The starting design is a 92-residue minibinder that lays its second and third helices against an HTH lysR-type domain-containing protein from Betaproteobacteria. All structures and binding outcomes here are computed, and none is an experimental measurement.

Target: MRPRLPSLSALRAFEAAARLKSFKLAAEALSVSPTAISHQIRILEDSLSCVLFVRQTRKVDLSPEGELLYAATKEGFDCIAAGVERLRARQRSTVTLSATPAFTTKWLVAGTDNVDILFRLS

Starting design: SSEEEEEELEDWDLMDIMYLLMDVFLEEQGELSEEEEEFFDEAWELFFDEGDEREVLELMERFIEEKMEERIGPRMRRRLRRILRMVRRRLQ

Co-folded model of the target and the binder:
């Protein structure tokens, strides 16, 4: 049985904030507000019953628990991203197969054009 | 109550105090107004990115004082006053 995970949105917000060392940059990367990042981090800390960030004199650092979680989430999201990229690369290689029932002819056009056309499949 | 406030003060850092403040608005009003969201966006950027802890506390103090001058319910005013004391203690 797979262990129950905290919210994936919260894990993603935490990883971005930890990696970028900036709520502003994390918010930009995820297309949300800094307040939304803080809310997600709070959800995560509550779920794990631990503190993930510690305030020092002029900066915020990861707690020991935060360091552990950052290493794990970075590796996990890198793995997921690699899988997604392999799928996208495969799709770029198989544009001519778009004539199958699972695709519309617009798949051939989308191989050179706007991605939103790809999602008109039935 | 005063007992809840003192227990929270013993273990809470600035980040926790900011969350307490967000809770007051969310629980008493149901959501953050645009003004409140802009305040928290600024406060979180200052807290996390580059702000001096004192600068964040001073921003919080001013914002809380402004909110307490508005028409707010007595429970909300009480909770804000409690947080204001926490902020002022850390500014000392």
């Amino acid at each position: 049985m797979r262990p129950r995970l905290p919210s994936l949105s919260a894990l993603r917000a935490f990883e971005a904030a930890a990696r970028l060392k900036s709520f502003k940059l994390a918010a930009e990367a995820l297309s949300v507000s800094p307040t939304a990042i803080s809310h997600q981090i709070r959800i995560l800390e509550d779920s794990l019953s631990c503190v993930l960030f510690v305030r020092q004199t002029r900066k915020v650092d990861l707690s020991p628990e935060g360091e552990l979680l950052y290493a794990a989430t970075k590796e996990g999201f890198d793995c997921i991203a690699a899988g997604v990229e392999r799928l996208r690369a495969r799709q770029r290689s198989t544009v001519t197969l778009s004539a199958t029932p699972a695709f519309t002819t617009k798949w051939l056009v989308a191989g050179t054009d706007n991605v939103d056309i790809l999602f008109r499949l039935s | 109550s005063s007992e809840e406030e003192e227990e929270e003060l013993e273990d809470w850092d600035l980040m926790d105090i900011m969350y307490l403040l967000m809770d007051v608005f969310l629980e008493e009003q149901g959501e953050l107004s645009e003004e409140e969201e802009e305040f928290f966006d600024e406060a979180w950027e200052l807290f996390f990115d580059e702000g001096d802890e004192r600068e964040v506390l001073e921003l919080m103090e001013r914002f809380i004082e402004e909110k307490m001058e508005e028409r707010i319910g007595p429970r909300m005013r009480r909770r804000l006053r409690r947080i204001l004391r926490m902020v002022r203690r850390r500014l000392q």

Target residues are always marked as such, and all others belong to the binder. On helix 2, Y19 lies against target S38 and R42, and D23 forms a salt bridge with that arginine. On helix 3, D41 hydrogen-bonds to target T35, W44 and F48 meet target F23, and D49 hydrogen-bonds to target S22 and the backbone just after it. This design is the first parent sequence, and a variant replaces the parent only when predicted to bind better.

Problem: With F to L at position 40 and F to Y at position 48, does the binder become less sticky toward the target?

Solution: No, it is predicted to be about equally sticky, so the parent stays. L40 still rests on target T35, and Y48 keeps the same neighbors, including target F23, F53 and V60. Both helix 3 sites seem to tolerate a similar side chain.

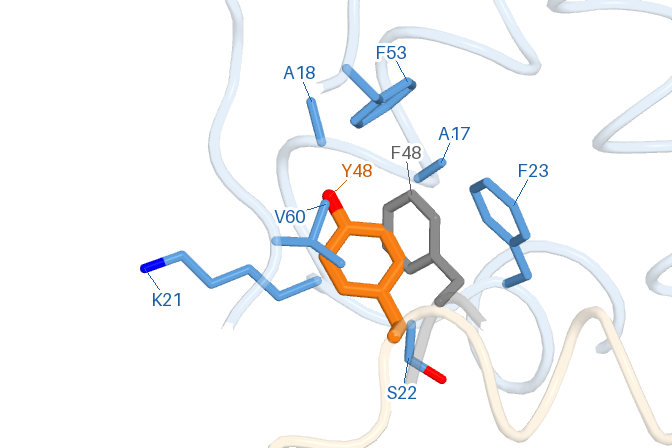
F to Y at position 48 near target F23, F53 and V60, with the old side chain gray, the new one orange and target residues blue. Only one of the repeated predictions is pictured each time, with dashes for its possible hydrogen bonds; some don't hold up in repeat predictions, and the text doesn't count them.

Problem: Is D to Q at position 23, with E to I at position 45, a gain or a loss for binding?

Solution: A predicted gain, and this becomes the parent sequence. Q23 gives up the salt bridge to target R42, but D16 takes it over, and M22 reaches target T35. Like the glutamate, I45 lies against target K24 and P34, whose hydrocarbon portions may suit it better. Neither mutation can be credited alone.

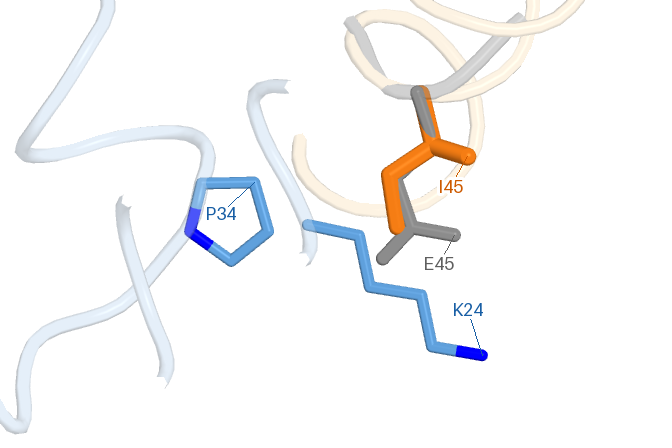
E to I at position 45, beside target K24 and P34.

Problem: Does F to W at position 48 reduce binding?

Solution: No, predicted binding holds, and the parent is unchanged. The larger ring keeps target F23 and F53 and hydrogen-bonds to target S38, but leaves target S22 and V60. The binder shifts, separating W44 from target F23, so gains and losses may cancel.

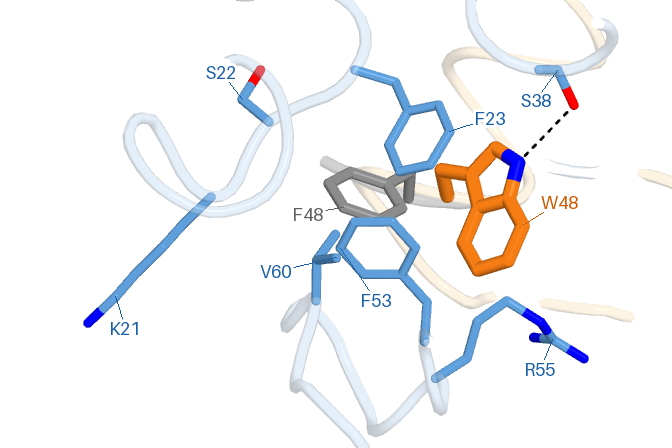
F to W at position 48, among target F23, S38, F53 and R55.

Problem: Good or bad for binding: D to T at position 52?

Solution: Neither, by prediction, and it is not kept. Both side chains only graze target R55 from the loop after helix 3, so the negative charge probably contributes little.

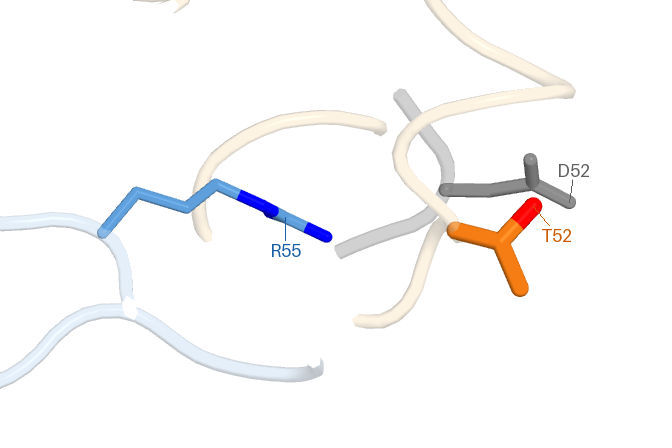
D to T at position 52, near target R55.

Problem: How would binding shift with L to A at position 14, Y to G at position 19 and F to W at position 48?

Solution: It is expected to weaken, so the parent stays. Position 14 has no lasting target contact, and W48 alone was neutral, which casts suspicion on G19. Glycine loses the tyrosine's contacts with target S38 and R42 and may loosen helix 2. In the shifted pose, W44 also loses its hydrogen bond to target S38.

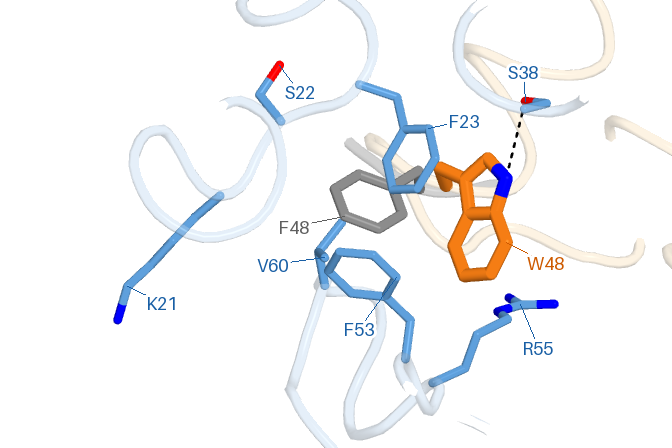
F to W at position 48, with target F23, S38 and F53.

Problem: Does E to Y at position 37 make the binder less sticky?

Solution: No, predicted stickiness is about the same, and E37 remains. Either residue merely brushes target T35 from helix 3, leaving a ring little to grip.

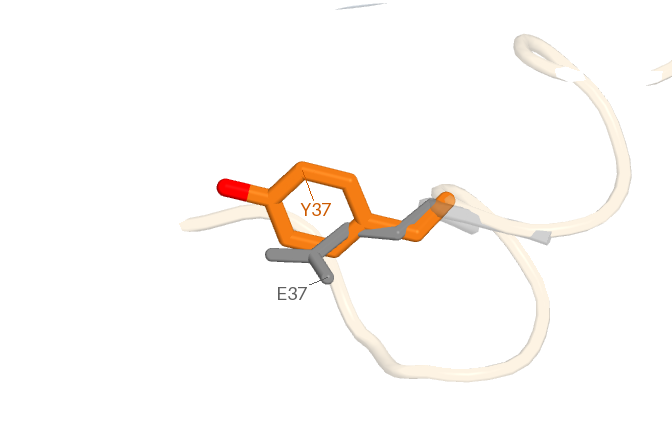
E to Y at position 37, with no target residue close enough to draw.

Problem: Do D to Y at position 16, W to H at position 44 and I to D at position 45 bring a gain or a loss?

Solution: A large predicted loss, and they are discarded. No reliable bound arrangement emerges, so the new contacts are unknown. Together they remove the charge paired with target R42, shrink the ring against target F23 and S38, and put a charge where isoleucine met target P34. Any of these could matter.

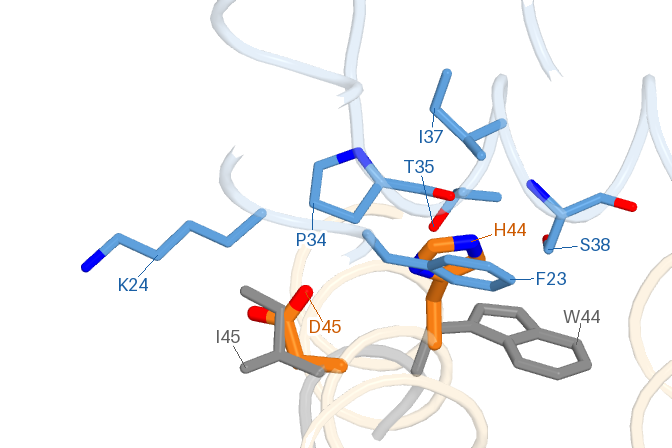
W to H at position 44 and I to D at position 45, laid onto the parent's pose near target F23, K24, P34 and S38.

Problem: Does Y to D at position 19 reduce binding?

Solution: Yes, predicted binding falls, and the parent stays. D19 gains a salt bridge to target R42 but loses the ring's packing and its hydrogen bond to the backbone of target S38. A charge pair apparently cannot replace these.

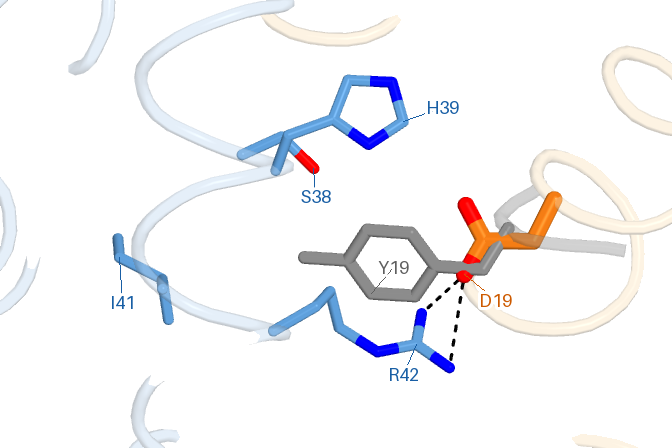
Y to D at position 19, near target S38 and R42.

Problem: Good or bad for binding: Y to H at position 19?

Solution: Good, in the prediction, and H19 enters the parent sequence. Histidine keeps a ring against target S38 and R42, though the backbone hydrogen bond goes. Elsewhere, the F47 backbone bonds to target R55 and F48 reaches target A17. The smaller ring may let the binder settle more comfortably.

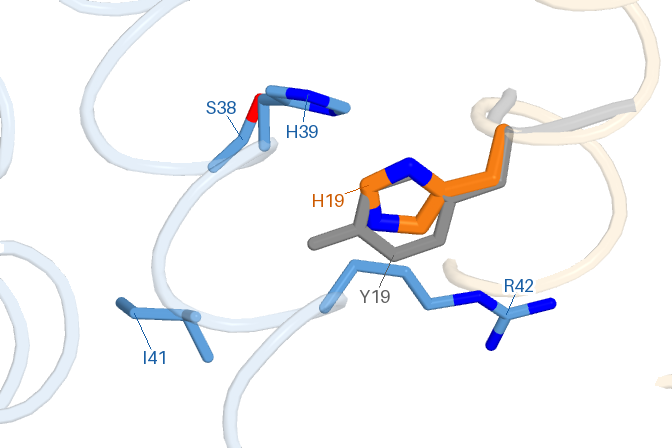
Y to H at position 19, near target S38 and R42.

Problem: How would binding shift with D to Q at position 41 and I to E at position 45?

Solution: It is expected to weaken sharply, and the parent stays. The variant finds no dependable placement. D41 had hydrogen-bonded to both the side chain and backbone of target T35, a geometry the longer glutamine may miss. Since the starting design tolerated E45, position 41 is the likelier cause.

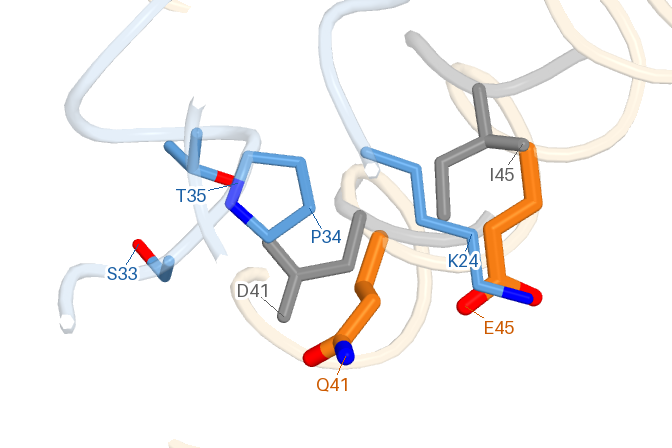
D to Q at position 41 and I to E at position 45, with target K24, P34 and T35.

Problem: With D to N at position 41 and I to Q at position 45, is the binder less sticky?

Solution: Yes, far less by prediction, and neither is kept. Again the binder's position is uncertain. Asparagine matches aspartate in size but is uncharged and swaps an acceptor oxygen for a donor group, suggesting that target T35 favors the carboxylate. Losing isoleucine beside target P34 may also contribute.

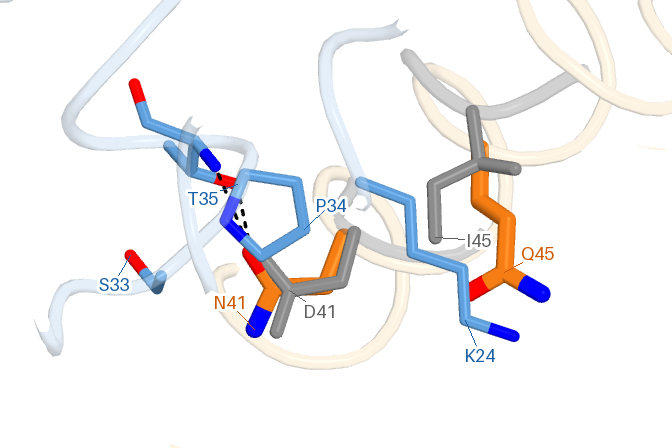
D to N at position 41 and I to Q at position 45, with target K24, P34 and T35.

Problem: Are M to Y at position 15, F to W at position 48 and E to R at position 65 a gain or a loss?

Solution: A predicted gain, and all three join the parent sequence. M15 only skimmed target I41, whereas Y15 lies against target R42 and R55 and hydrogen-bonds to target E45. The binder shifts, and D13 and D16 both pair with target R55. W48 hydrogen-bonds to target S38 in place of W44, while R65 on helix 4 makes no lasting contact. W48 alone was neutral earlier, so Y15 is a plausible but unproven driver.

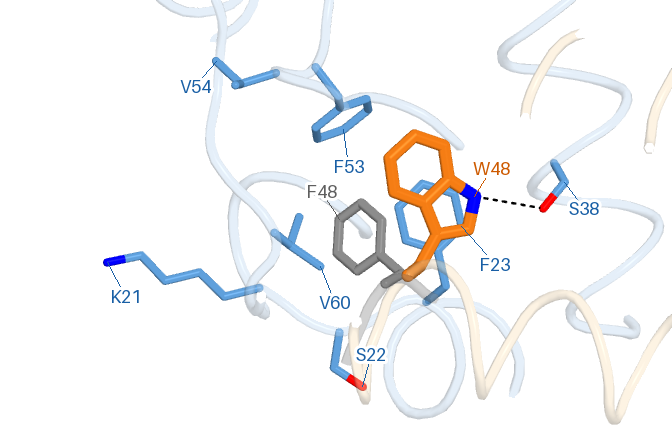
F to W at position 48, among target F23, S38, F53 and V60.

Problem: Do Y to I at position 15 and D to T at position 49 reduce binding?

Solution: Yes, the predicted drop is large, and the parent stays. I15 lacks the ring and hydroxyl that engaged the target's arginines and E45. T49 loses the aspartate's hydrogen bonds to target S22 and the backbone of target F23 and K24. Both helices lose a hold at once, so the blame cannot be divided.

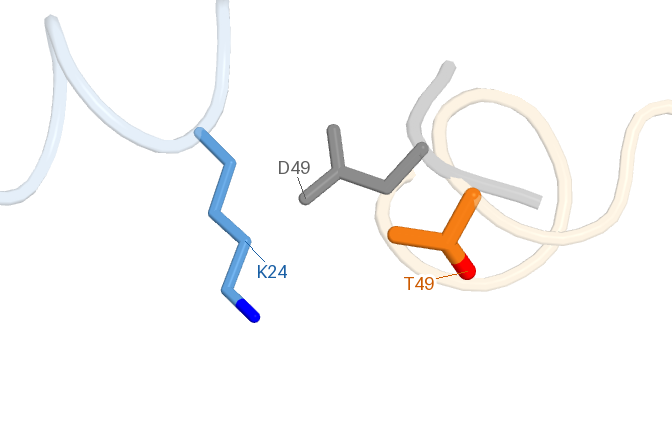
D to T at position 49 near target K24, with the parent laid onto the new pose.

Problem: Good or bad for binding: D to R at position 16?

Solution: Bad, as modelled, so D16 stays. The salt bridges to target R42 and R55 vanish, and the new positive charge probably repels both. Neighboring Y15 loses its packing against them, and D13 its bridge to target R55.

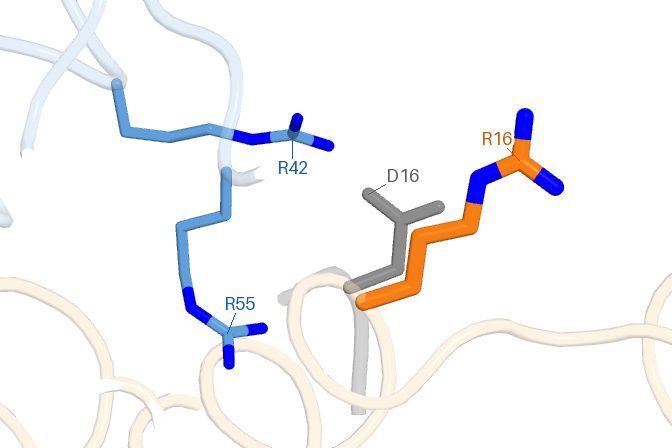
D to R at position 16, with target R42 and R55.

Problem: How would binding shift with M to I at position 22, W to I at position 44 and F to Y at position 47?

Solution: It is expected to weaken, and the parent stays. I22 largely withdraws from target T35 and H39, while I44 fits against target F23, P34 and S38. Y47 engages target R55, which the parent's F47 does not, but D13 and Y15 lose that arginine. The new contact may come at their expense.

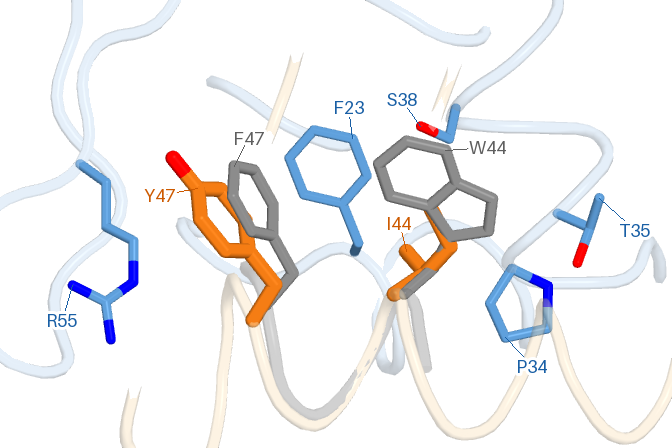
W to I at position 44 and F to Y at position 47, with target F23, P34, S38 and R55.

Problem: With L to D at position 9, M to I at position 22 and W to I at position 44, is the binder less sticky?

Solution: No, it is predicted to be about equally sticky, so the parent stands. Position 9 on helix 1 stays off the interface, and both isoleucines sit as in the previous variant. Here D13 and Y15 keep target R55, which points to Y47 as the likely cause of that variant's loss.

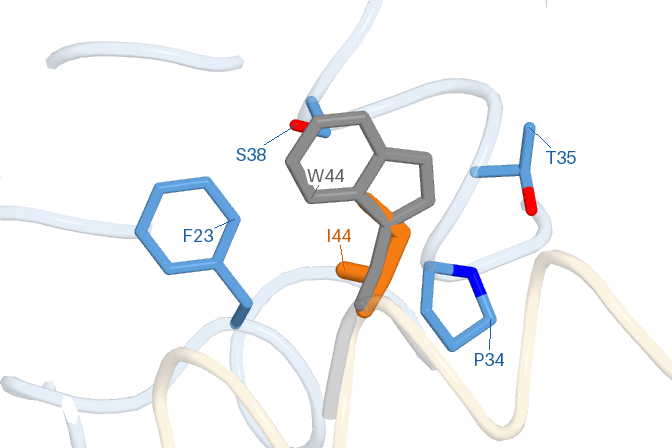
W to I at position 44, with target F23, P34, T35 and S38.

The best design carries Y15, H19, Q23, I45, W48 and R65. It is predicted to bind far better than the start, with a confidently modelled interface.

Final design: SSEEEEEELEDWDLYDIMHLLMQVFLEEQGELSEEEEEFFDEAWILFWDEGDEREVLELMERFIREKMEERIGPRMRRRLRRILRMVRRRLQ

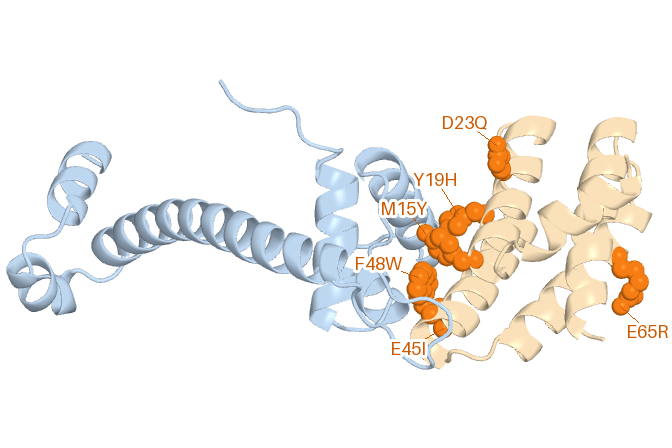
The final complex, with the target pale blue, the binder pale orange and side chains that differ from the start as orange spheres.

On helix 2, the predictions favor acidic and aromatic residues facing target R42 and R55: D16 and nearby D13 for salt bridges, Y15 against both arginines, and a ring at 19, preferably histidine. On helix 3, they favor aspartates at 41 and 49 for hydrogen bonds to the target's side chains and backbone, although both were changed only alongside other mutations. Between these, they favor a nonpolar side chain at 44, isoleucine at 45 and an aromatic ring at 48 against target F23 and F53.

Positions 37 and 52 appear forgiving. The predictions argue against a positive charge at 16, losing the ring at 15 or 19, replacing either helix 3 anchoring aspartate, and probably any new contact that draws target R55 away from D13 and Y15.